# Nanobody mutations against a gamma-butyrobetaine hydroxylase-like domain

The target was a gamma-butyrobetaine hydroxylase-like N-terminal domain-containing protein from unclassified Chloroflexota, and the sequence used may represent a single domain of it.

Target sequence: MHADRGAGTLEIEWPDGHRTVYDAPTLRWLCPCASCRGEAGMPGWLDSNPTLTPEQTRLVDAVLVGSYALCPTWADGHHTGIYPFERLREACPCPEDVARRAAAAEGGRR

Starting nanobody sequence: QVQLVESGGGLVQVGGSLRLSCVVSGSVHLLLDLGWYRQAPGKRREMVADIYIGGTTDYAGSVKGRFTISRDNAKKTSYLQMNNVKPEDTGVYYCRLYNFETYWGQGTQVTVSS

A model of the two together, with the target as the first chain:
Amino acid sequence: MHADRGAGTLEIEWPDGHRTVYDAPTLRWLCPCASCRGEAGMPGWLDSNPTLTPEQTRLVDAVLVGSYALCPTWADGHHTGIYPFERLREACPCPEDVARRAAAAEGGRR
Amino acid sequence: QVQLVESGGGLVQVGGSLRLSCVVSGSVHLLLDLGWYRQAPGKRREMVADIYIGGTTDYAGSVKGRFTISRDNAKKTSYLQMNNVKPEDTGVYYCRLYNFETYWGQGTQVTVSS
């Protein structure tokens, strides 16, 4: 897979040729780190559904963590989110993947 | 813990409009996909509209141009604006949330009268 930071976006090309594009605000909202999501029953900062600031949603850098994850750095200095590629692929916002997730939910319809 | 509460259902005349709301409450933090599904008597539950956290939408062909889905992430709410309703739109409308697990609301009845 190959990831590239664009003008306010993060683009990922997967081994099967699929492309995922995250705008920076969406990517920040997806941050999995303990400060944003909480741990051990404690609520995280994003649990309050805050309005994100421009600095909190401006992507400054993104580096690979081994072969399994991406770690963005934000203009507010936040850099603790380790985003597994599996999770980034599953959360892809494109219409095909939204439909795929909806189809997988059919098992819960009954 | 996690609850999806639909509102705005009811009786509406053919050609009229109705707005459904779904509020997500509980310990869920990431609202990845929000959607609306419906089930008419004797039919399977079918997708009406989906909206992803980044704003991308998808619609069933039977409602394109008539229904609009939107979301407010700060309020944990999705909306379905139903315009120019038809008798075929009658059914129970369910809100769906995906956040790596799938959650459903209990449904709200929409009845289109002639």

The site on the target combined nonpolar residues (W29, L30, A91, P93, V98, A102) with charged ones (R37, D47, R87, E90, R101), mostly in helices. All structures were modeled, and every effect on binding is a prediction rather than a measurement. Each variant was made from, and compared with, the best design up to that point, termed the parent sequence. Numbering runs sequentially along each chain and follows no antibody scheme.

## R96I/Y98H

In the nanobody's CDR3, R96 packed against target A102, while Y98 hydrogen-bonded to target E90 and lay against R101. Predicted binding was reduced, and the variant could not be placed reliably on the target. The shorter histidine may not have reached E90, but the two mutations could not be assessed separately.

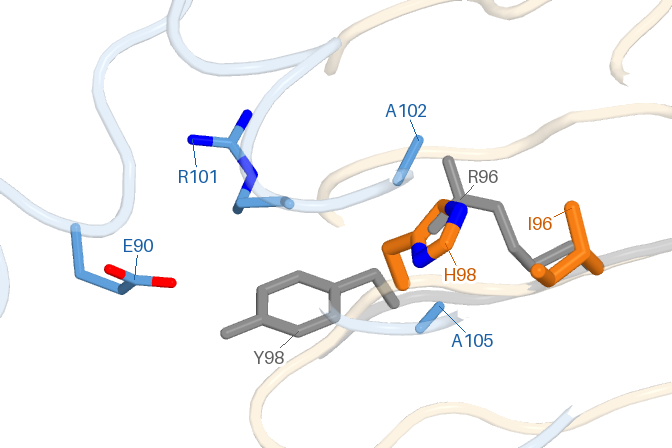
R96I/Y98H overlaid on the parent pose near target E90, R101, A102 and A105, with old side chains gray, new ones orange and target residues blue. These views use one predicted model apiece and draw its polar contacts as dashes; the text goes by what most predictions agree on, which may be fewer bonds.

## D33S/T102I

D33 in CDR1 formed a salt bridge with target R101, and T102 in CDR3 rested on target A105. This pair of mutations was expected to reduce affinity. No dependable model of the complex emerged, leaving the responsible mutation unidentified.

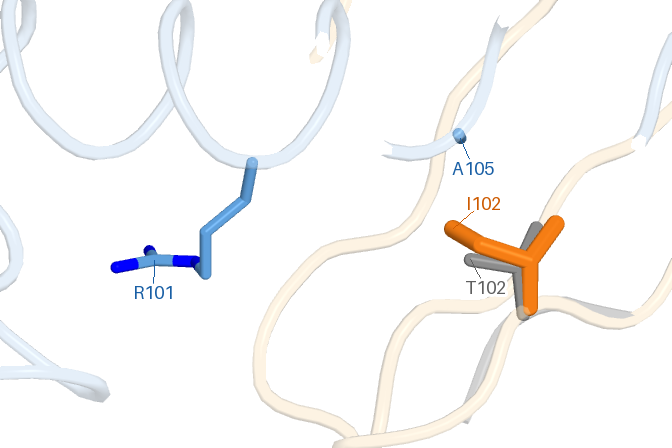
T102I overlaid on the parent pose near target R101 and A105.

## T102G

Glycine removed the CDR3 side chain that lay against target A105. The predicted effect was negative, and the binding geometry became uncertain. Threonine may have helped hold CDR3 in shape, whereas glycine allows a much more flexible backbone.

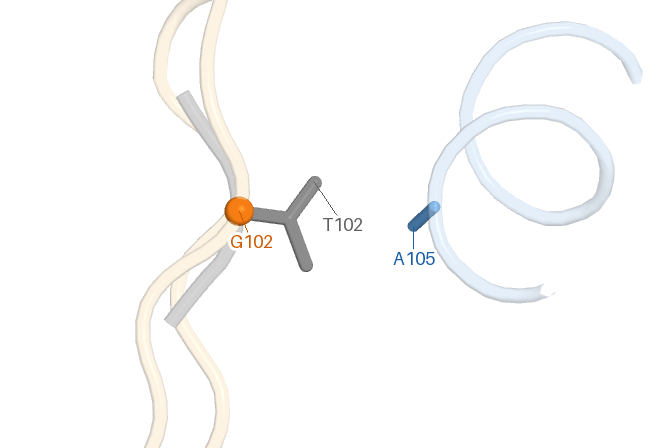
T102G beside target A105.

## L30P/L32I

In CDR1, nanobody L30 contacted target W29, L30 and R37, and L32 contacted target A91. The variant was predicted to bind more tightly and became the parent sequence.

P30 retained contact only with target L30, while I32 stayed on A91. Nanobody H29 lost its packing against target D47 but gained packing and a backbone hydrogen bond at W29, and framework Y37 reached target E106. Proline and the branched isoleucine both restrict the backbone, so either may have settled CDR1 into a better-fitting shape.

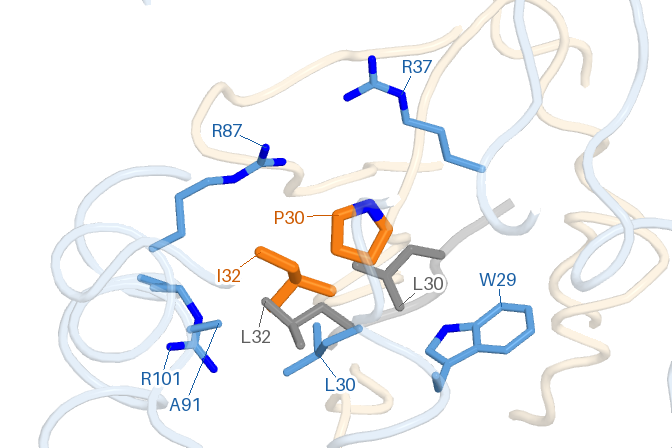
L30P/L32I among target W29, L30, R37, R87, A91 and R101.

## Y98R/T102Y

Nanobody Y98 hydrogen-bonded to target E90 and packed on R101, whereas T102 now only grazed target A105. The mutations were predicted to impair binding severely, and no credible pose was found. Arginine could in principle pair with E90, but it would also bring positive charge close to R101. The bulk of tyrosine at position 102 was another possible cause.

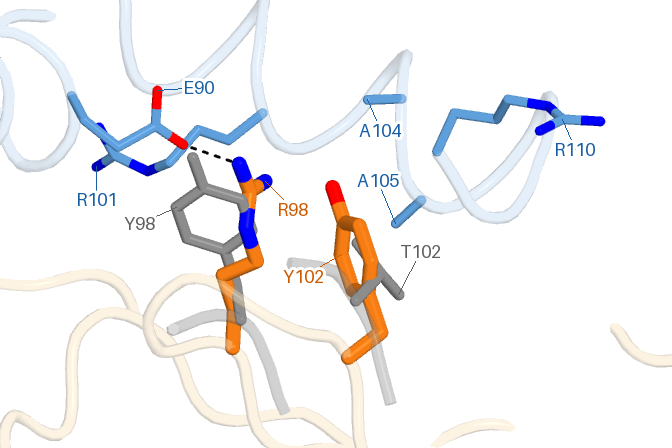
Y98R/T102Y near target E90, R101, A104, A105 and R110.

## P30Y/F100L

P30 in CDR1 sat against target L30, and F100 in CDR3 lay on target R87 and E90. The variant was predicted to bind more weakly.

The nanobody shifted on the target. Y30 contacted target L30 and R37 and hydrogen-bonded to R87, but L100 barely reached E90, and nanobody H29 lost its hold on target W29. The new contacts apparently did not offset the altered CDR1, the loss of the phenyl ring, or both.

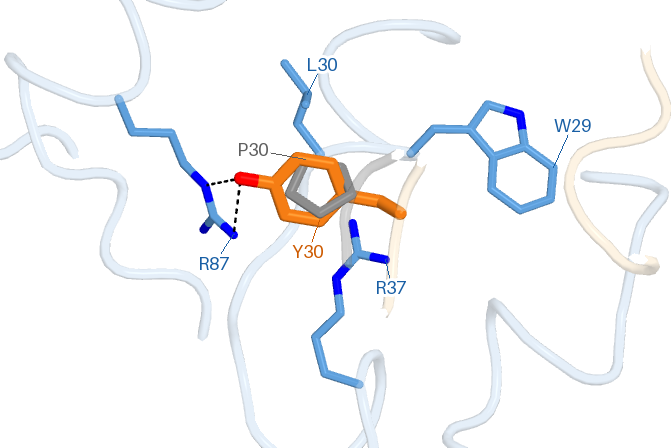
P30Y among target W29, L30, R37 and R87.

## Y52K/F100L

Y52 in CDR2 packed against target V98, and nanobody F100 against target R87 and E90. Predicted binding was greatly reduced, with no trustworthy placement of the nanobody. Lysine probably suited the nonpolar surface around V98 poorly, although F100L may have contributed.

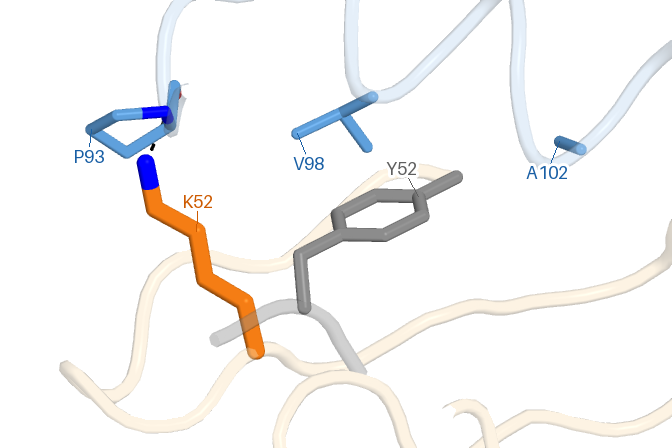
Y52K near target P93, V98 and A102.

## L31Y/D33S

In CDR1, L31 had no consistent target contact, while D33 formed the salt bridge to target R101. The combination was expected to enhance affinity and was carried forward.

Y31 only brushed target L30, and S33 made no persistent contact. Nanobody P30, I32 and Y37 gained packing on target R37, R101 and A105, respectively, while other contacts with V98, T26 and P50 disappeared. The salt bridge was thus dispensable in this background, perhaps because exposed ion pairs often contribute little. The contacts did not clearly explain the gain.

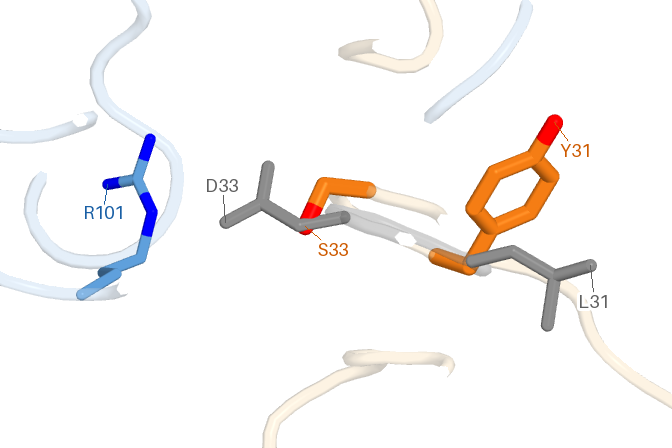
L31Y/D33S with target R101.

## Y52H

Nanobody Y52 now packed on target T26 and P93 and hydrogen-bonded to the backbone of A91. Histidine was predicted to improve binding, and this variant became the parent sequence.

H52 kept the A91 hydrogen bond and packed on P93 and V98. Nearby, nanobody T56 gained a hydrogen bond to the target P93 backbone and contact with V98, and D50 reached target A102, although contacts with R37 and N49 were lost elsewhere. The smaller ring probably let CDR2 sit closer while preserving a hydrogen-bond donor.

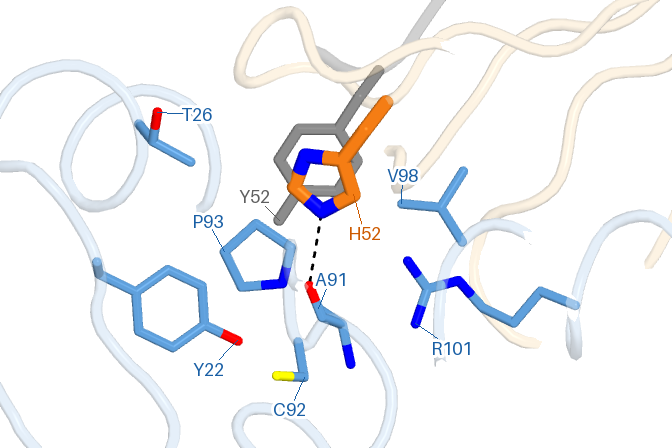
Y52H among target Y22, T26, A91, C92, P93, V98 and R101.

## Y31Q/R96Y

Nanobody Y31 made marginal contact with target L30, and R96 hydrogen-bonded to the target R101 backbone and packed on A105. Predicted binding was essentially unchanged, so the parent sequence was retained.

Q31 had no stable contact, and Y96 kept the A105 packing without the hydrogen bond. Nanobody H29 and Y37 formed new hydrogen bonds to the target backbone at C31 and A103, which may have balanced the losses.

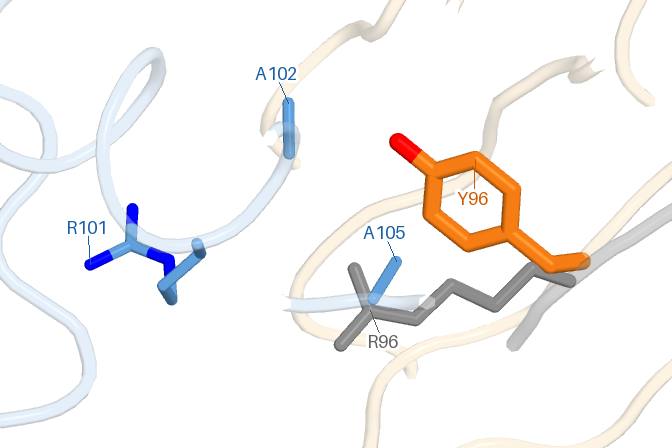
R96Y near target R101, A102 and A105.

## D58G

D58 in CDR2 rested against target A99. The predicted effect of glycine was neutral, and the mutation was not kept. G58 only skimmed target V98, and nanobody H52 lost its contact with that residue. An aspartate lying against an alanine probably contributed little.

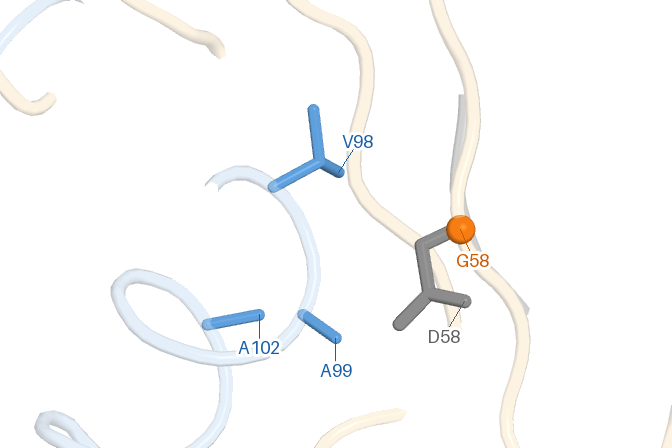
D58G near target V98, A99 and A102.

## Y31L

This mutation restored the original CDR1 leucine in place of a tyrosine that scarcely contacted target L30. Predicted binding was improved, and the variant replaced the parent sequence.

L31 made no lasting target contact. Nanobody H29 exchanged packing on target W29 for R37 and A74 reached target N49, while P30 and I32 lost contacts with target P32 and R101. The benefit was probably indirect, through the shape of CDR1. It also suggested that D33S accounted for the earlier L31Y/D33S gain, although D33S was never tested alone.

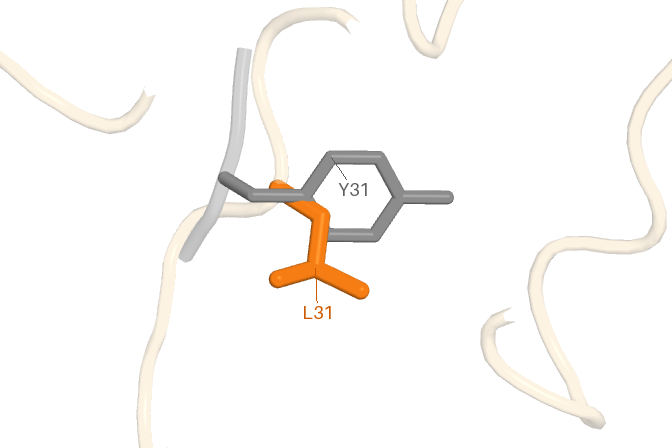
Y31L, with no target residue near enough to be drawn.

## P30K

Nanobody P30 packed against target L30. Lysine was expected to reduce affinity sharply, and the complex could no longer be modeled with confidence. A flexible, charged residue probably sacrificed both the backbone constraint and the nonpolar match to the target leucine.

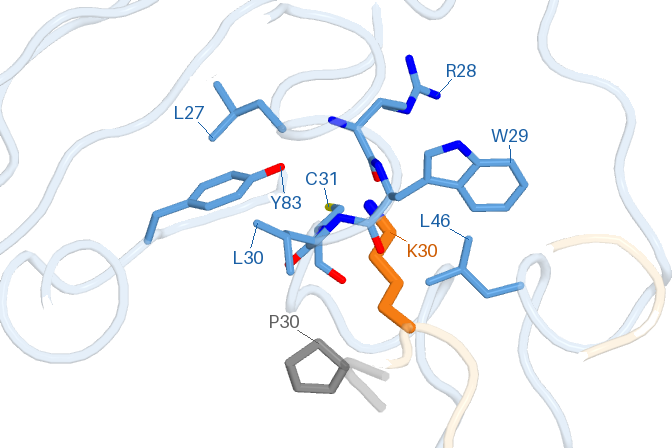
P30K overlaid on the parent pose near target L27, R28, W29, L30, C31, L46 and Y83.

## H52L

Nanobody H52 hydrogen-bonded to the target A91 backbone and packed on P93 and V98. The leucine variant was predicted to bind much more weakly.

The pose moved, placing L52 against target D23 and P93, and framework Y37 and R45 lost their hydrogen bonds to the target backbone at A102, A105 and G107. Leucine's side chain cannot hydrogen-bond, so a ring with a polar group, as in histidine or tyrosine, appeared to help position the nanobody.

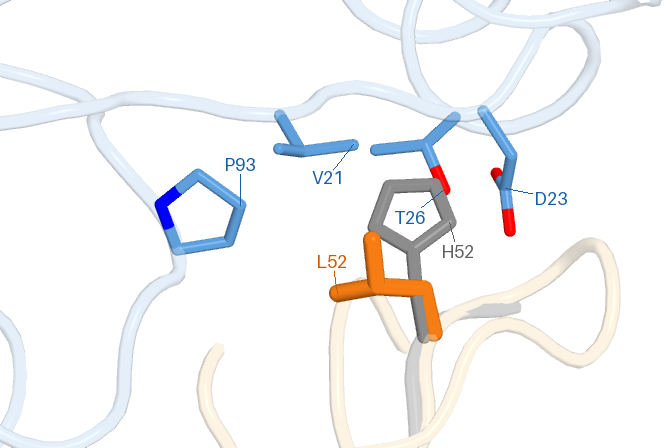
H52L near target V21, D23, T26 and P93, with the parent nanobody overlaid on the new pose.

## S33R/D50E

S33 in CDR1 lightly contacted target R101, and D50 in CDR2 packed on target A102. The predicted effect was strongly negative.

R33 lay against R101, bringing like charges together, and E50 had no regular target contact. Nanobody R96 and R45 lost their hydrogen bonds to the backbone of target R101 and A105. Repulsion was a plausible cause, but a role for D50E could not be excluded.

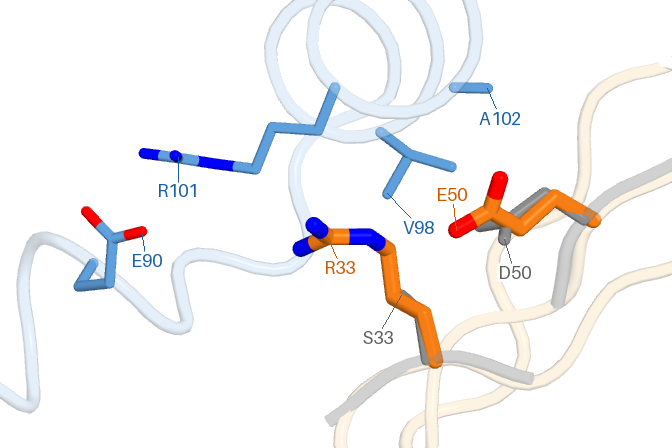
S33R/D50E near target E90, V98, R101 and A102.

## P30N/Y98I

Nanobody P30 contacted target L30, while Y98 packed on target E90 and R101 and hydrogen-bonded to E90. These mutations were predicted to impair binding substantially, and no convincing pose resulted. Either could have been responsible, since asparagine placed a polar group by the target leucine and isoleucine lacked the hydroxyl that engaged E90.

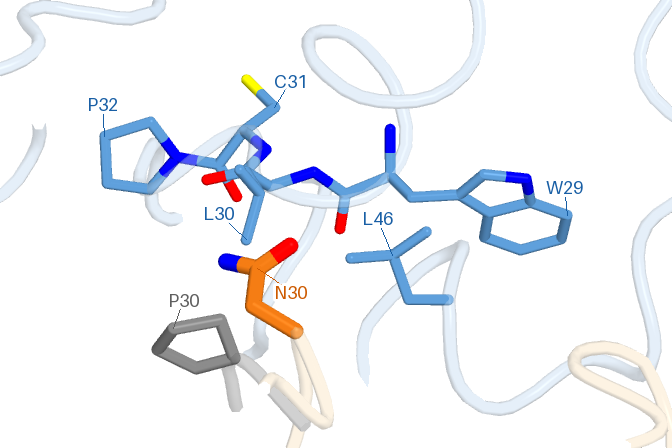
P30N overlaid on the parent pose near target W29, L30, C31, P32 and L46.

## Best design and target preferences

The best design carried L30P/L32I/D33S/Y52H. It was predicted to bind far more tightly than the starting nanobody, and its interface was modeled with confidence.

Final sequence: QVQLVESGGGLVQVGGSLRLSCVVSGSVHPLISLGWYRQAPGKRREMVADIHIGGTTDYAGSVKGRFTISRDNAKKTSYLQMNNVKPEDTGVYYCRLYNFETYWGQGTQVTVSS

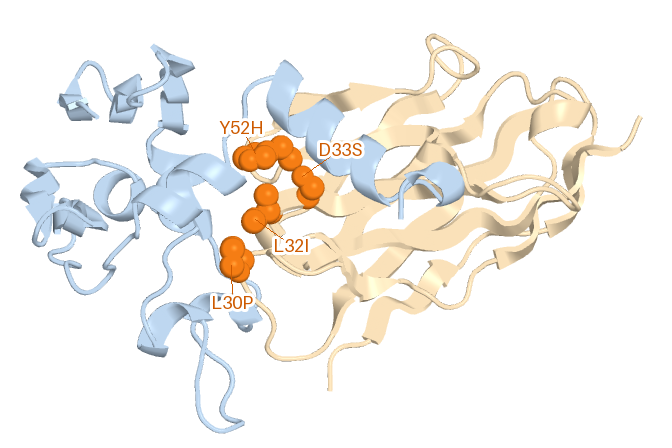
The final complex, with the target pale blue, the nanobody pale orange and side chains that differ from the start shown as orange spheres.

The predictions favored a compact ring able to donate a hydrogen bond at nanobody position 52, with histidine engaging the target A91 backbone and packing on P93 and V98. In CDR1, they favored proline at 30 against target L30, isoleucine at 32 against A91, leucine at 31 and a small neutral serine at 33. In CDR3, they supported keeping aromatic Y98 and F100 on the target's R87, E90 and R101 surface, although both were mutated only in combinations.

Unmutated nanobody residues also carried the modeled interface. H29 and K76 engaged target D47, I53 packed on target W29 and L30, and framework Y37, R44, R45 and M47 contacted the target segment from A102 to G107. Position 58 tolerated glycine, and 96 tolerated tyrosine alongside Y31Q.

The predictions argued against lysine at nanobody position 30, leucine at 52 and glycine at 102. On the weaker evidence of paired mutations, they also disfavored lysine at 52, other polar residues at 30 and added positive charge near target R101.